The target is a bacterial MIP18 family-like domain-containing protein.

Target sequence: MREALREIIDPEIGLNVIQLGLIRNVRIEPDQVMIRMILTTPFCPYGPALIEMTRQKAEQALGIPAFIELGMEMWDFSMMEEGIDLGWGLY

Starting minibinder: PSRAELRRHLRELERVMRAFRRSGDGRAFIADAMAVLRKYADASRYAQSMVDFARERARAGLPVTPEYVRIVKNDAPLIRFILKRRLAQ

This is the structural model for those sequences.
Amino acid sequence: MREALREIIDPEIGLNVIQLGLIRNVRIEPDQVMIRMILTTPFCPYGPALIEMTRQKAEQALGIPAFIELGMEMWDFSMMEEGIDLGWGLY
Amino acid sequence: PSRAELRRHLRELERVMRAFRRSGDGRAFIADAMAVLRKYADASRYAQSMVDFARERARAGLPVTPEYVRIVKNDAPLIRFILKRRLAQ
């Protein structure tokens, strides 16, 4: 399932939901999967699409109903997958 | 937008970010940041979304709160990255 979610890409950032660290928790039960997900910013224009694509991909990968719960934590760059370098130089 | 335009927007955004770091003036920061983002808004849904939100807050008479300033402060590096990524393409 986690590798399937790598297909879901934020089109402006150019990284997938796993690379960005948007998937905060996954709880797989016999008859459903619950995914806690966040967005990079409250203003994320792709949020609804990213959430629905994550739900659908998880459901397809596991063959059971998937549900997305929006997390309350604020995203930051430390949540990104190890080895991703964004080039945050001085400004 | 041309590469030259993208470089100008990047420099302008960086100037606004540095000015906020020095002054701590949240009202000026929001106003100046949105002025830069408006120039980029037709090329970025992130920029357009931020500008739209700022416009709706102004229409509603909502003040510039420390929380709102904090959110935009955290988003500015993200917009900076998006501009840099487009320049690298």

Every structure and every effect on binding described here is computed, with no laboratory measurement behind it.

The first variant combines S49N, F53H and F81Y. The binder's Ser49 hydrogen-bonds to the backbone of target Phe43, and both it and Phe53 pack against that residue, while binder Phe81 rests on target Ile13 and Leu86. Make these mutations and predicted binding goes up, so all three are carried into the incumbent, the best design so far. Asn49 keeps the hydrogen bond and His53 keeps the packing. Tyr81 retains its neighbours and adds a hydrogen bond to the Ile13 backbone. That may help, though the mutations arrive together and none can claim the gain.

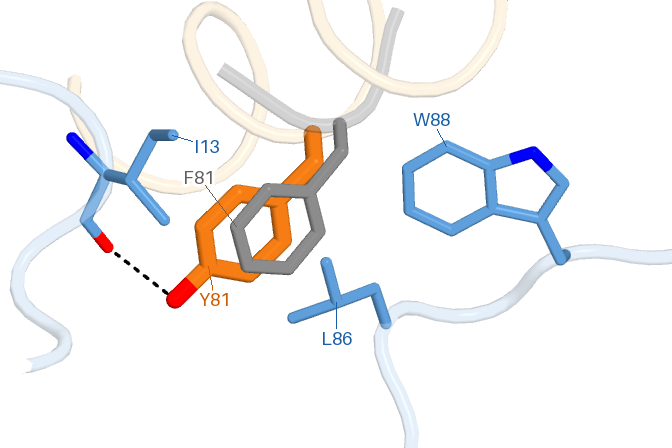
F81Y beside target Ile13, Leu86 and Trp88, with the old side chain gray, the new one orange and target residues blue. The close-ups each come from a single predicted structure, whose polar contacts are dashed; the text follows the consensus of the predictions, so the two can differ.

Next come M17D, R18M, M50L and E67K. Binder Met17 packs on target Tyr91 and Met50 on Phe43, while Arg18 and Glu67 only graze Tyr91 and Met74, respectively. The modelled interface is about as good as the incumbent's, and the incumbent stays. Leu50 takes over the contact with Phe43, one hydrophobic side chain standing in for another. The other new residues make no lasting contact with the target, which suggests that their predecessors contribute little.

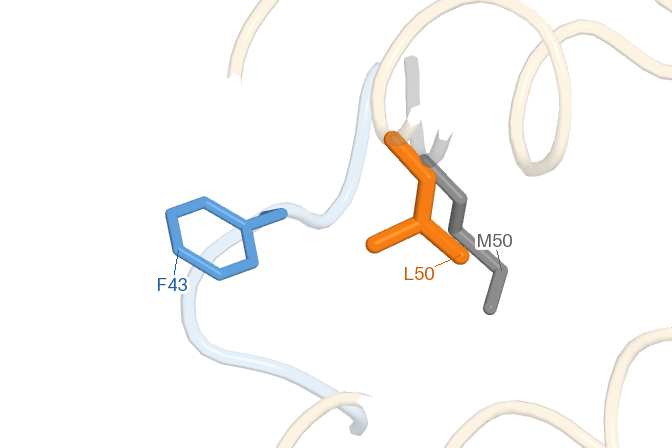
M50L next to target Phe43.

R21L and Y68R change a binder arginine that packs on target Tyr91 and hydrogen-bonds to the Leu90 backbone, and a tyrosine that brushes target Phe43. The binder bearing both is predicted to stick far worse than the incumbent. Its pose shifts, Leu21 lands on target Trp88, Arg68 finds no stable partner, and binder Tyr81 loses its hydrogen bond to Ile13. Leucine's lack of a side-chain donor could be responsible, as could a new charge near the greasy Phe43.

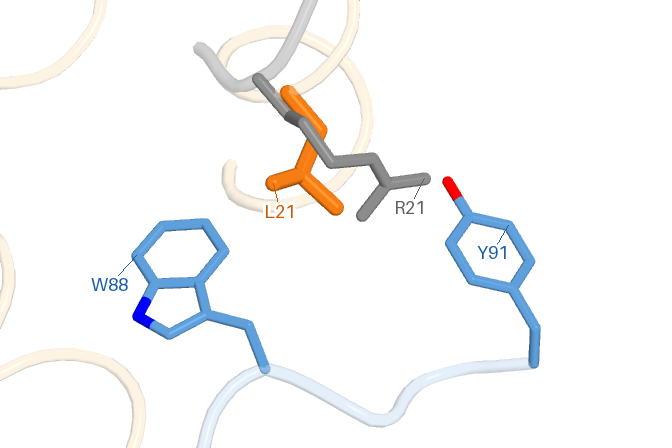
R21L with target Trp88 and Tyr91, the two models superimposed.

S44E replaces a serine in a binder loop that hydrogen-bonds to target Glu12. With this mutation present, the binder's hold is expected to loosen sharply. The model no longer places the binder with confidence, so there are no new contacts to read. The likely problem is that a small hydrogen-bond donor gives way to a longer, negatively charged side chain right beside another carboxylate.

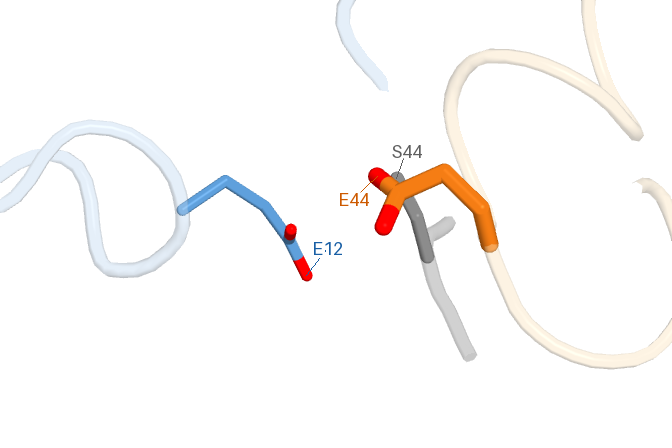
S44E alongside target Glu12.

M50K changes the methionine in the binder's third helix that lies against target Phe43. Under this variant, the computed interaction is strongly disfavoured, and no reliable binding arrangement emerges. Lysine is about as long as methionine, but it ends in a charge that is costly to shield from water. Since leucine was tolerated here, the site probably calls for a nonpolar side chain.

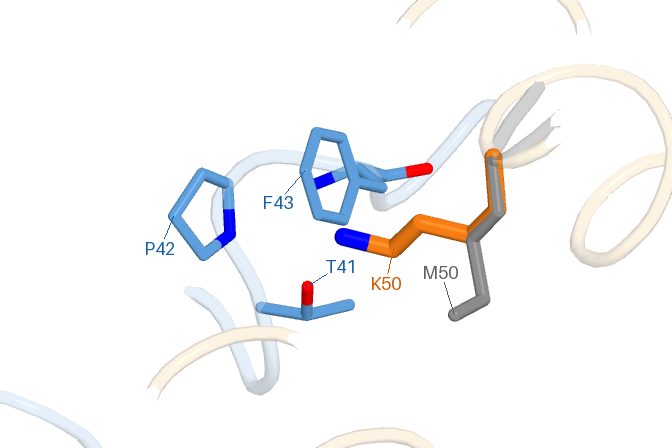
M50K near target Thr41, Pro42 and Phe43, overlaid on the earlier design's pose.

N49S restores the starting serine where the binder's Asn49 hydrogen-bonds to the backbone of target Phe43. If it is applied, predicted binding goes up, and this becomes the incumbent. Ser49 makes the same bond, and binder Tyr46 regains a backbone hydrogen bond to target Glu12 that it lost in the first variant. The shorter side chain may let the helix seat more comfortably. It also seems that the earlier gain came from F53H, F81Y or both.

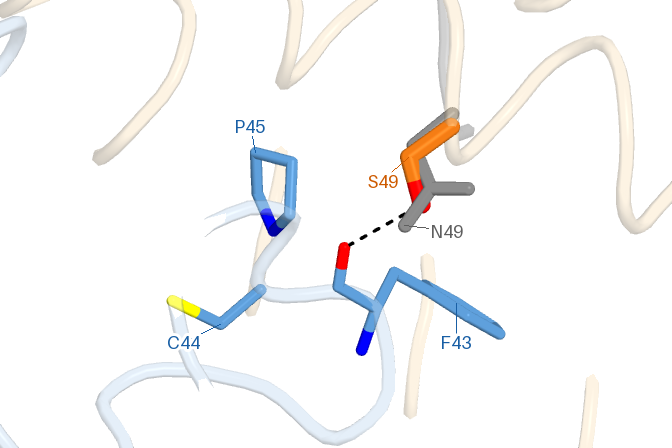
N49S with target Phe43, Cys44 and Pro45.

P77R and Y81L both fall in the binder's fourth helix. Pro77 packs on target Phe77, while Tyr81 touches target Ile13, Leu86 and Gly89 and hydrogen-bonds to the Ile13 backbone. Make this pair and modelled binding rises, so both are kept. Arg77 and Leu81 now both lie against Phe77, and binder Arg70, Ile71 and Asn74 pick up contacts around target Met74 and Trp75. Removing a proline may relax the helix, and arginine suits the nearby target Asp76, but neither mutation is tested alone. The tyrosine's hydrogen bond is evidently dispensable in this setting.

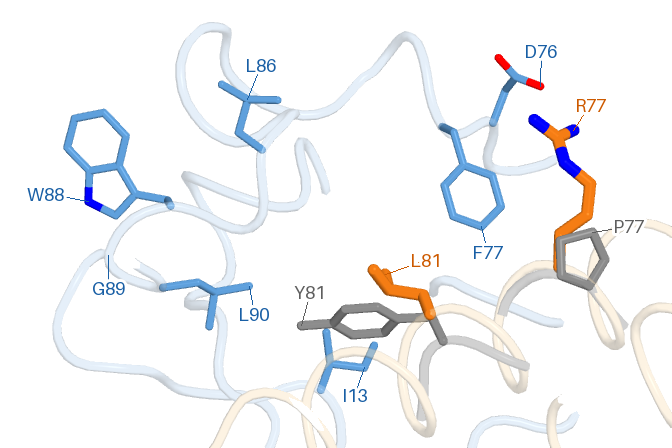
Y81L and P77R among target residues including Ile13, Asp76, Phe77 and Leu86.

I82Y swaps out the binder isoleucine that sits against target Ile13. The predicted interface is far poorer than the incumbent's. Tyr82 packs on Glu12 instead, while binder Leu81 comes off target Phe77 and Arg85 off Leu15. A large ring with a polar tip probably cannot fit where the compact isoleucine does, and disturbs its neighbours along the helix.

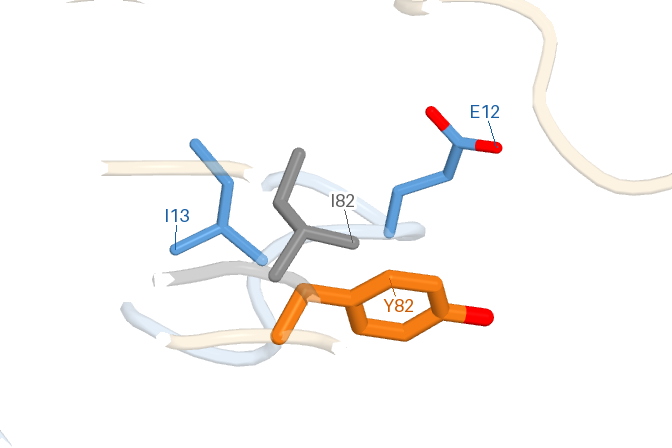
I82Y beside target Glu12 and Ile13.

R77Y puts an aromatic ring in place of the binder arginine resting on target Phe77. The binder bearing it is expected to stick less well than the incumbent. Tyr77 reaches target Trp88 and Tyr91 as well as Phe77, but the pose moves. Binder Leu81 leaves Phe77, and Arg85 trades its grip on Ile13 and Leu15 for Pro11 and Gly14. The extra aromatic packing apparently does not repay that rearrangement, and losing the positive charge near target Asp76 may cost something too.

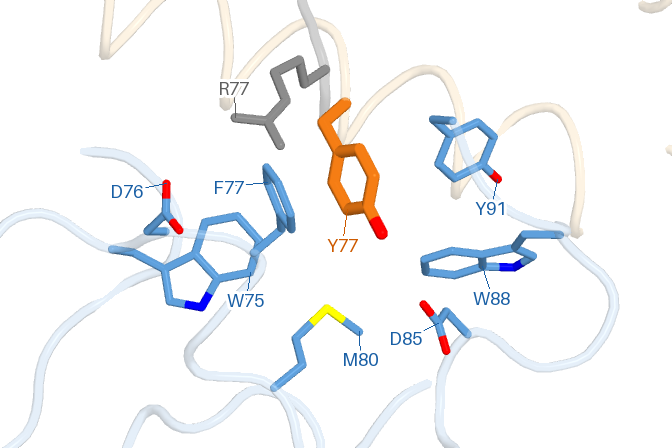
R77Y amid target residues including Asp76, Phe77, Trp88 and Tyr91.

Another variant brings H53F, Y68V, N74I and I82R. Binder His53 and Tyr68 both pack on target Phe43, Asn74 touches Met74 and hydrogen-bonds to the Trp75 backbone, and Ile82 contacts Ile13. With all four present, the computed hold loosens greatly. Phe53 still meets Phe43, but Val68 falls short, and Ile74 packs on Trp75 without the hydrogen bond. Arg82 turns to Glu12, bonding to its backbone, and binder Asp75 loses its bond to target Thr41. Blame cannot be assigned, though position 82 leaving Ile13 echoes I82Y.

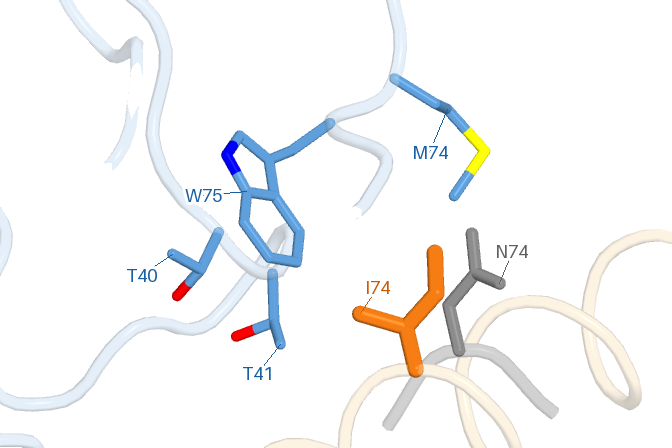
N74I near target Thr40, Thr41, Met74 and Trp75.

Y46I, R70A and R85Y are tried together. Binder Tyr46 hydrogen-bonds to target Asp10 and Thr40 and nestles among Glu12, Ile13, Thr41, Cys44, Pro45 and the target's own Tyr46. Binder Arg70 leans on Met74, and Arg85 touches Leu15 and bonds to the Ile13 backbone. Under this variant, the predicted interaction is heavily disfavoured. Ile46 keeps its backbone bond to Glu12 and some packing, but has no hydroxyl to offer Asp10 and Thr40. Ala70 hardly reaches Met74, and Tyr85 lies on Ile13 and Gly14 without the hydrogen bond. Losing the deeply engaged tyrosine is the likeliest cause, although it is not isolated.

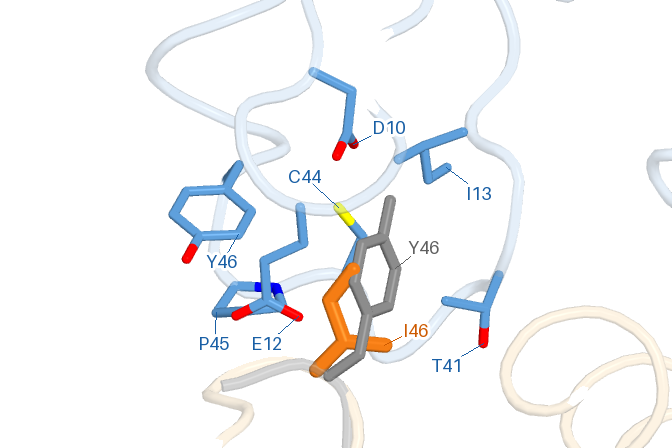
Y46I surrounded by target Asp10, Glu12, Ile13, Thr41, Cys44, Pro45 and Tyr46.

M50A and I82L alter the binder's hydrophobic contacts with target Phe43 and Ile13, respectively. If they are applied, modelled binding goes down. Ala50 is too short to stay in touch with Phe43. Leu82 keeps Ile13 and adds Glu12 and Trp88, but binder Leu78 slips off target Thr40 and Trp75. Either the gap at position 50 or the altered branching at 82 could explain the drop.

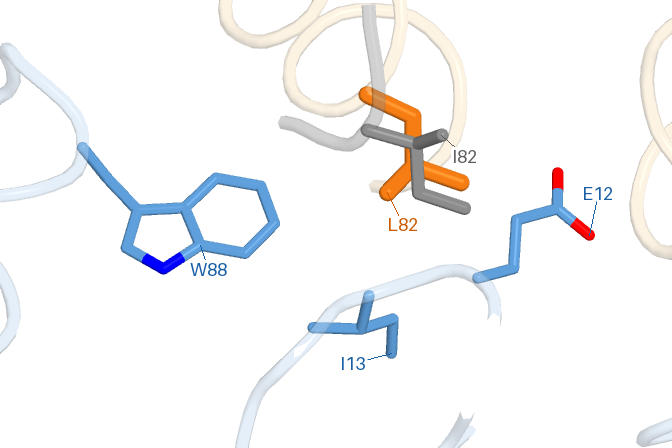
I82L with target Glu12, Ile13 and Trp88.

R70N and I71M change adjacent binder residues. Arg70 rests on target Met74, and Ile71 spans Pro42, Phe43 and Met74. Make both and predicted binding falls. Asn70 has no consistent contact, Met71 keeps only Pro42, and binder Tyr68 parts from Phe43. Methionine is hydrophobic too, but its flexible chain may fill this spot less well than branched isoleucine.

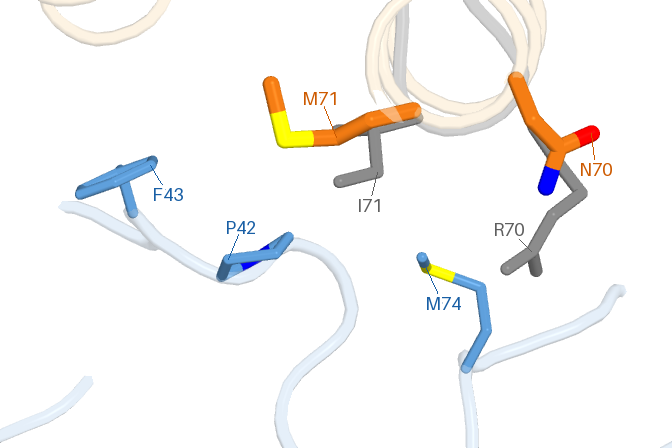
I71M and R70N beside target Pro42, Phe43 and Met74.

I71H changes only that isoleucine, with its contacts to target Pro42, Phe43 and Met74. The computed interface is worse than the incumbent's. His71 holds on to Met74 alone, while binder Tyr68 again loses Phe43 and Leu78 loses Thr40. With no other mutation involved, this points to position 71 itself, where a flat, polar ring seems a poor match for a nonpolar patch.

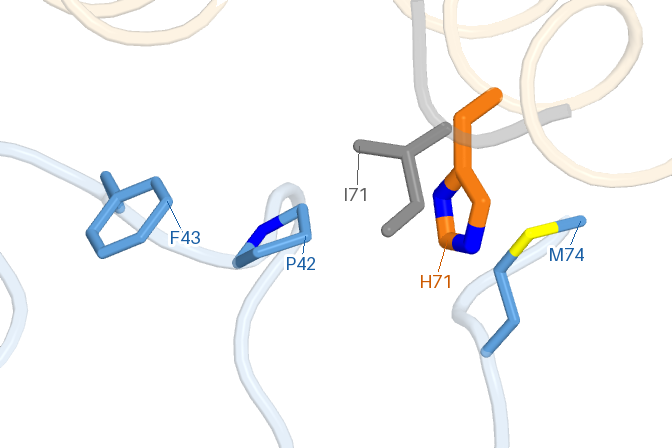
I71H facing target Pro42, Phe43 and Met74.

R45Q, E67V, L81F and A88M arrive as a set. Binder Arg45 packs on target Pro45 and Tyr46 and bonds through its backbone to Glu12, and Leu81 touches Phe77. Glu67 and Ala88 have no regular target partners. The binder bearing these mutations is predicted to stick better than the incumbent, and replaces it. Gln45 preserves the arginine's contacts, while Val67 and Met88 stay clear of the target. Phe81, the starting residue, now reaches Leu15, Phe77, Met80 and Leu86. Filling that hydrophobic patch is a plausible source of the gain, though the other mutations may contribute.

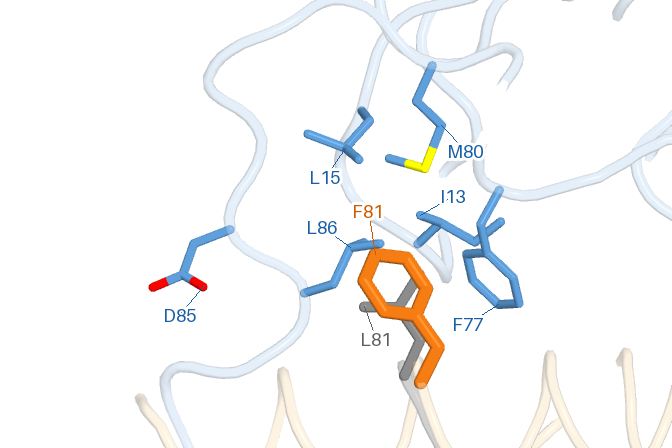
L81F among target residues including Leu15, Phe77, Met80 and Leu86.

I71V and D75N are both conservative swaps. Binder Ile71 still bridges target Pro42, Phe43 and Met74, and Asp75 hydrogen-bonds to target Thr41. With both present, the hold is expected to loosen, so the incumbent stays. The shorter Val71 retains only Phe43, and Asn75 touches Thr41 without bonding to it. An amide is a weaker acceptor than a carboxylate, so lost packing and a lost hydrogen bond could each play a part.

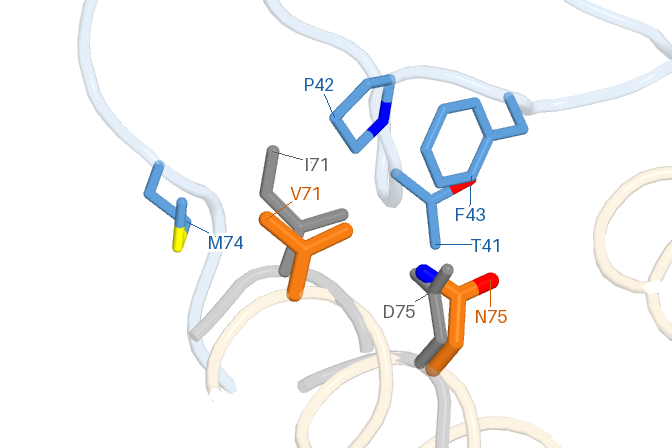
I71V and D75N with target Thr41, Pro42, Phe43 and Met74.

The best design overall is the one that gained R45Q, E67V, L81F and A88M. It is predicted to bind far better than the starting design, with a confidently modelled interface. Its net mutations are R45Q, F53H, E67V, P77R and A88M, since positions 49 and 81 have returned to their original residues.

Final sequence: PSRAELRRHLRELERVMRAFRRSGDGRAFIADAMAVLRKYADASQYAQSMVDHARERARAGLPVTPVYVRIVKNDARLIRFILKRRLMQ

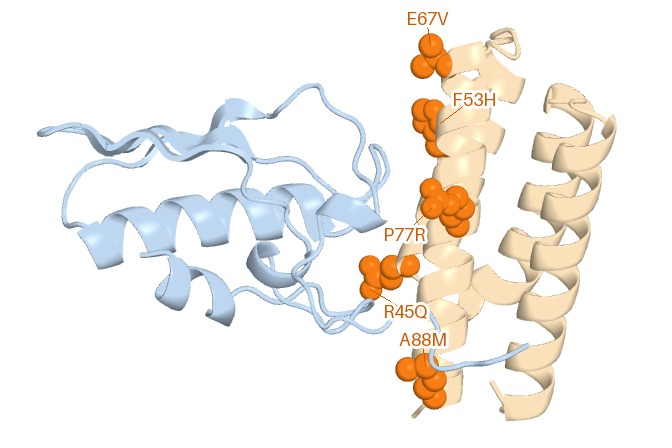
The whole final complex, with the target pale blue, the binder pale orange and side chains that differ from the start as orange spheres.

Against this target, the predictions favor a binder anchored by Tyr46, which packs between the loops carrying Glu12 and Phe43 and hydrogen-bonds to Asp10 and Thr40. They favor small hydroxyl side chains nearby, with binder Ser44 bonding to Glu12 and Ser49 to the Phe43 backbone. The target's Phe43 is best covered by methionine or leucine at binder position 50, the rings of His53 and Tyr68, and isoleucine at 71, with Asp75 bonding to the neighbouring Thr41.

Further along the fourth helix, the preferred arrangement has binder Arg77 lying on target Phe77 and forming a salt bridge with Asp76, Leu78 against Thr40, Thr41 and Trp75, and Phe81 in the patch around Leu15 and Leu86. Binder Ile82 packs on Ile13, and Arg85 bonds to its backbone. Several of these preferences rest on combined mutations or on contacts alone. The clearest things to avoid, on the predictions for single mutations, are glutamate at binder position 44, lysine at 50, histidine at 71 and tyrosine at 77 or 82.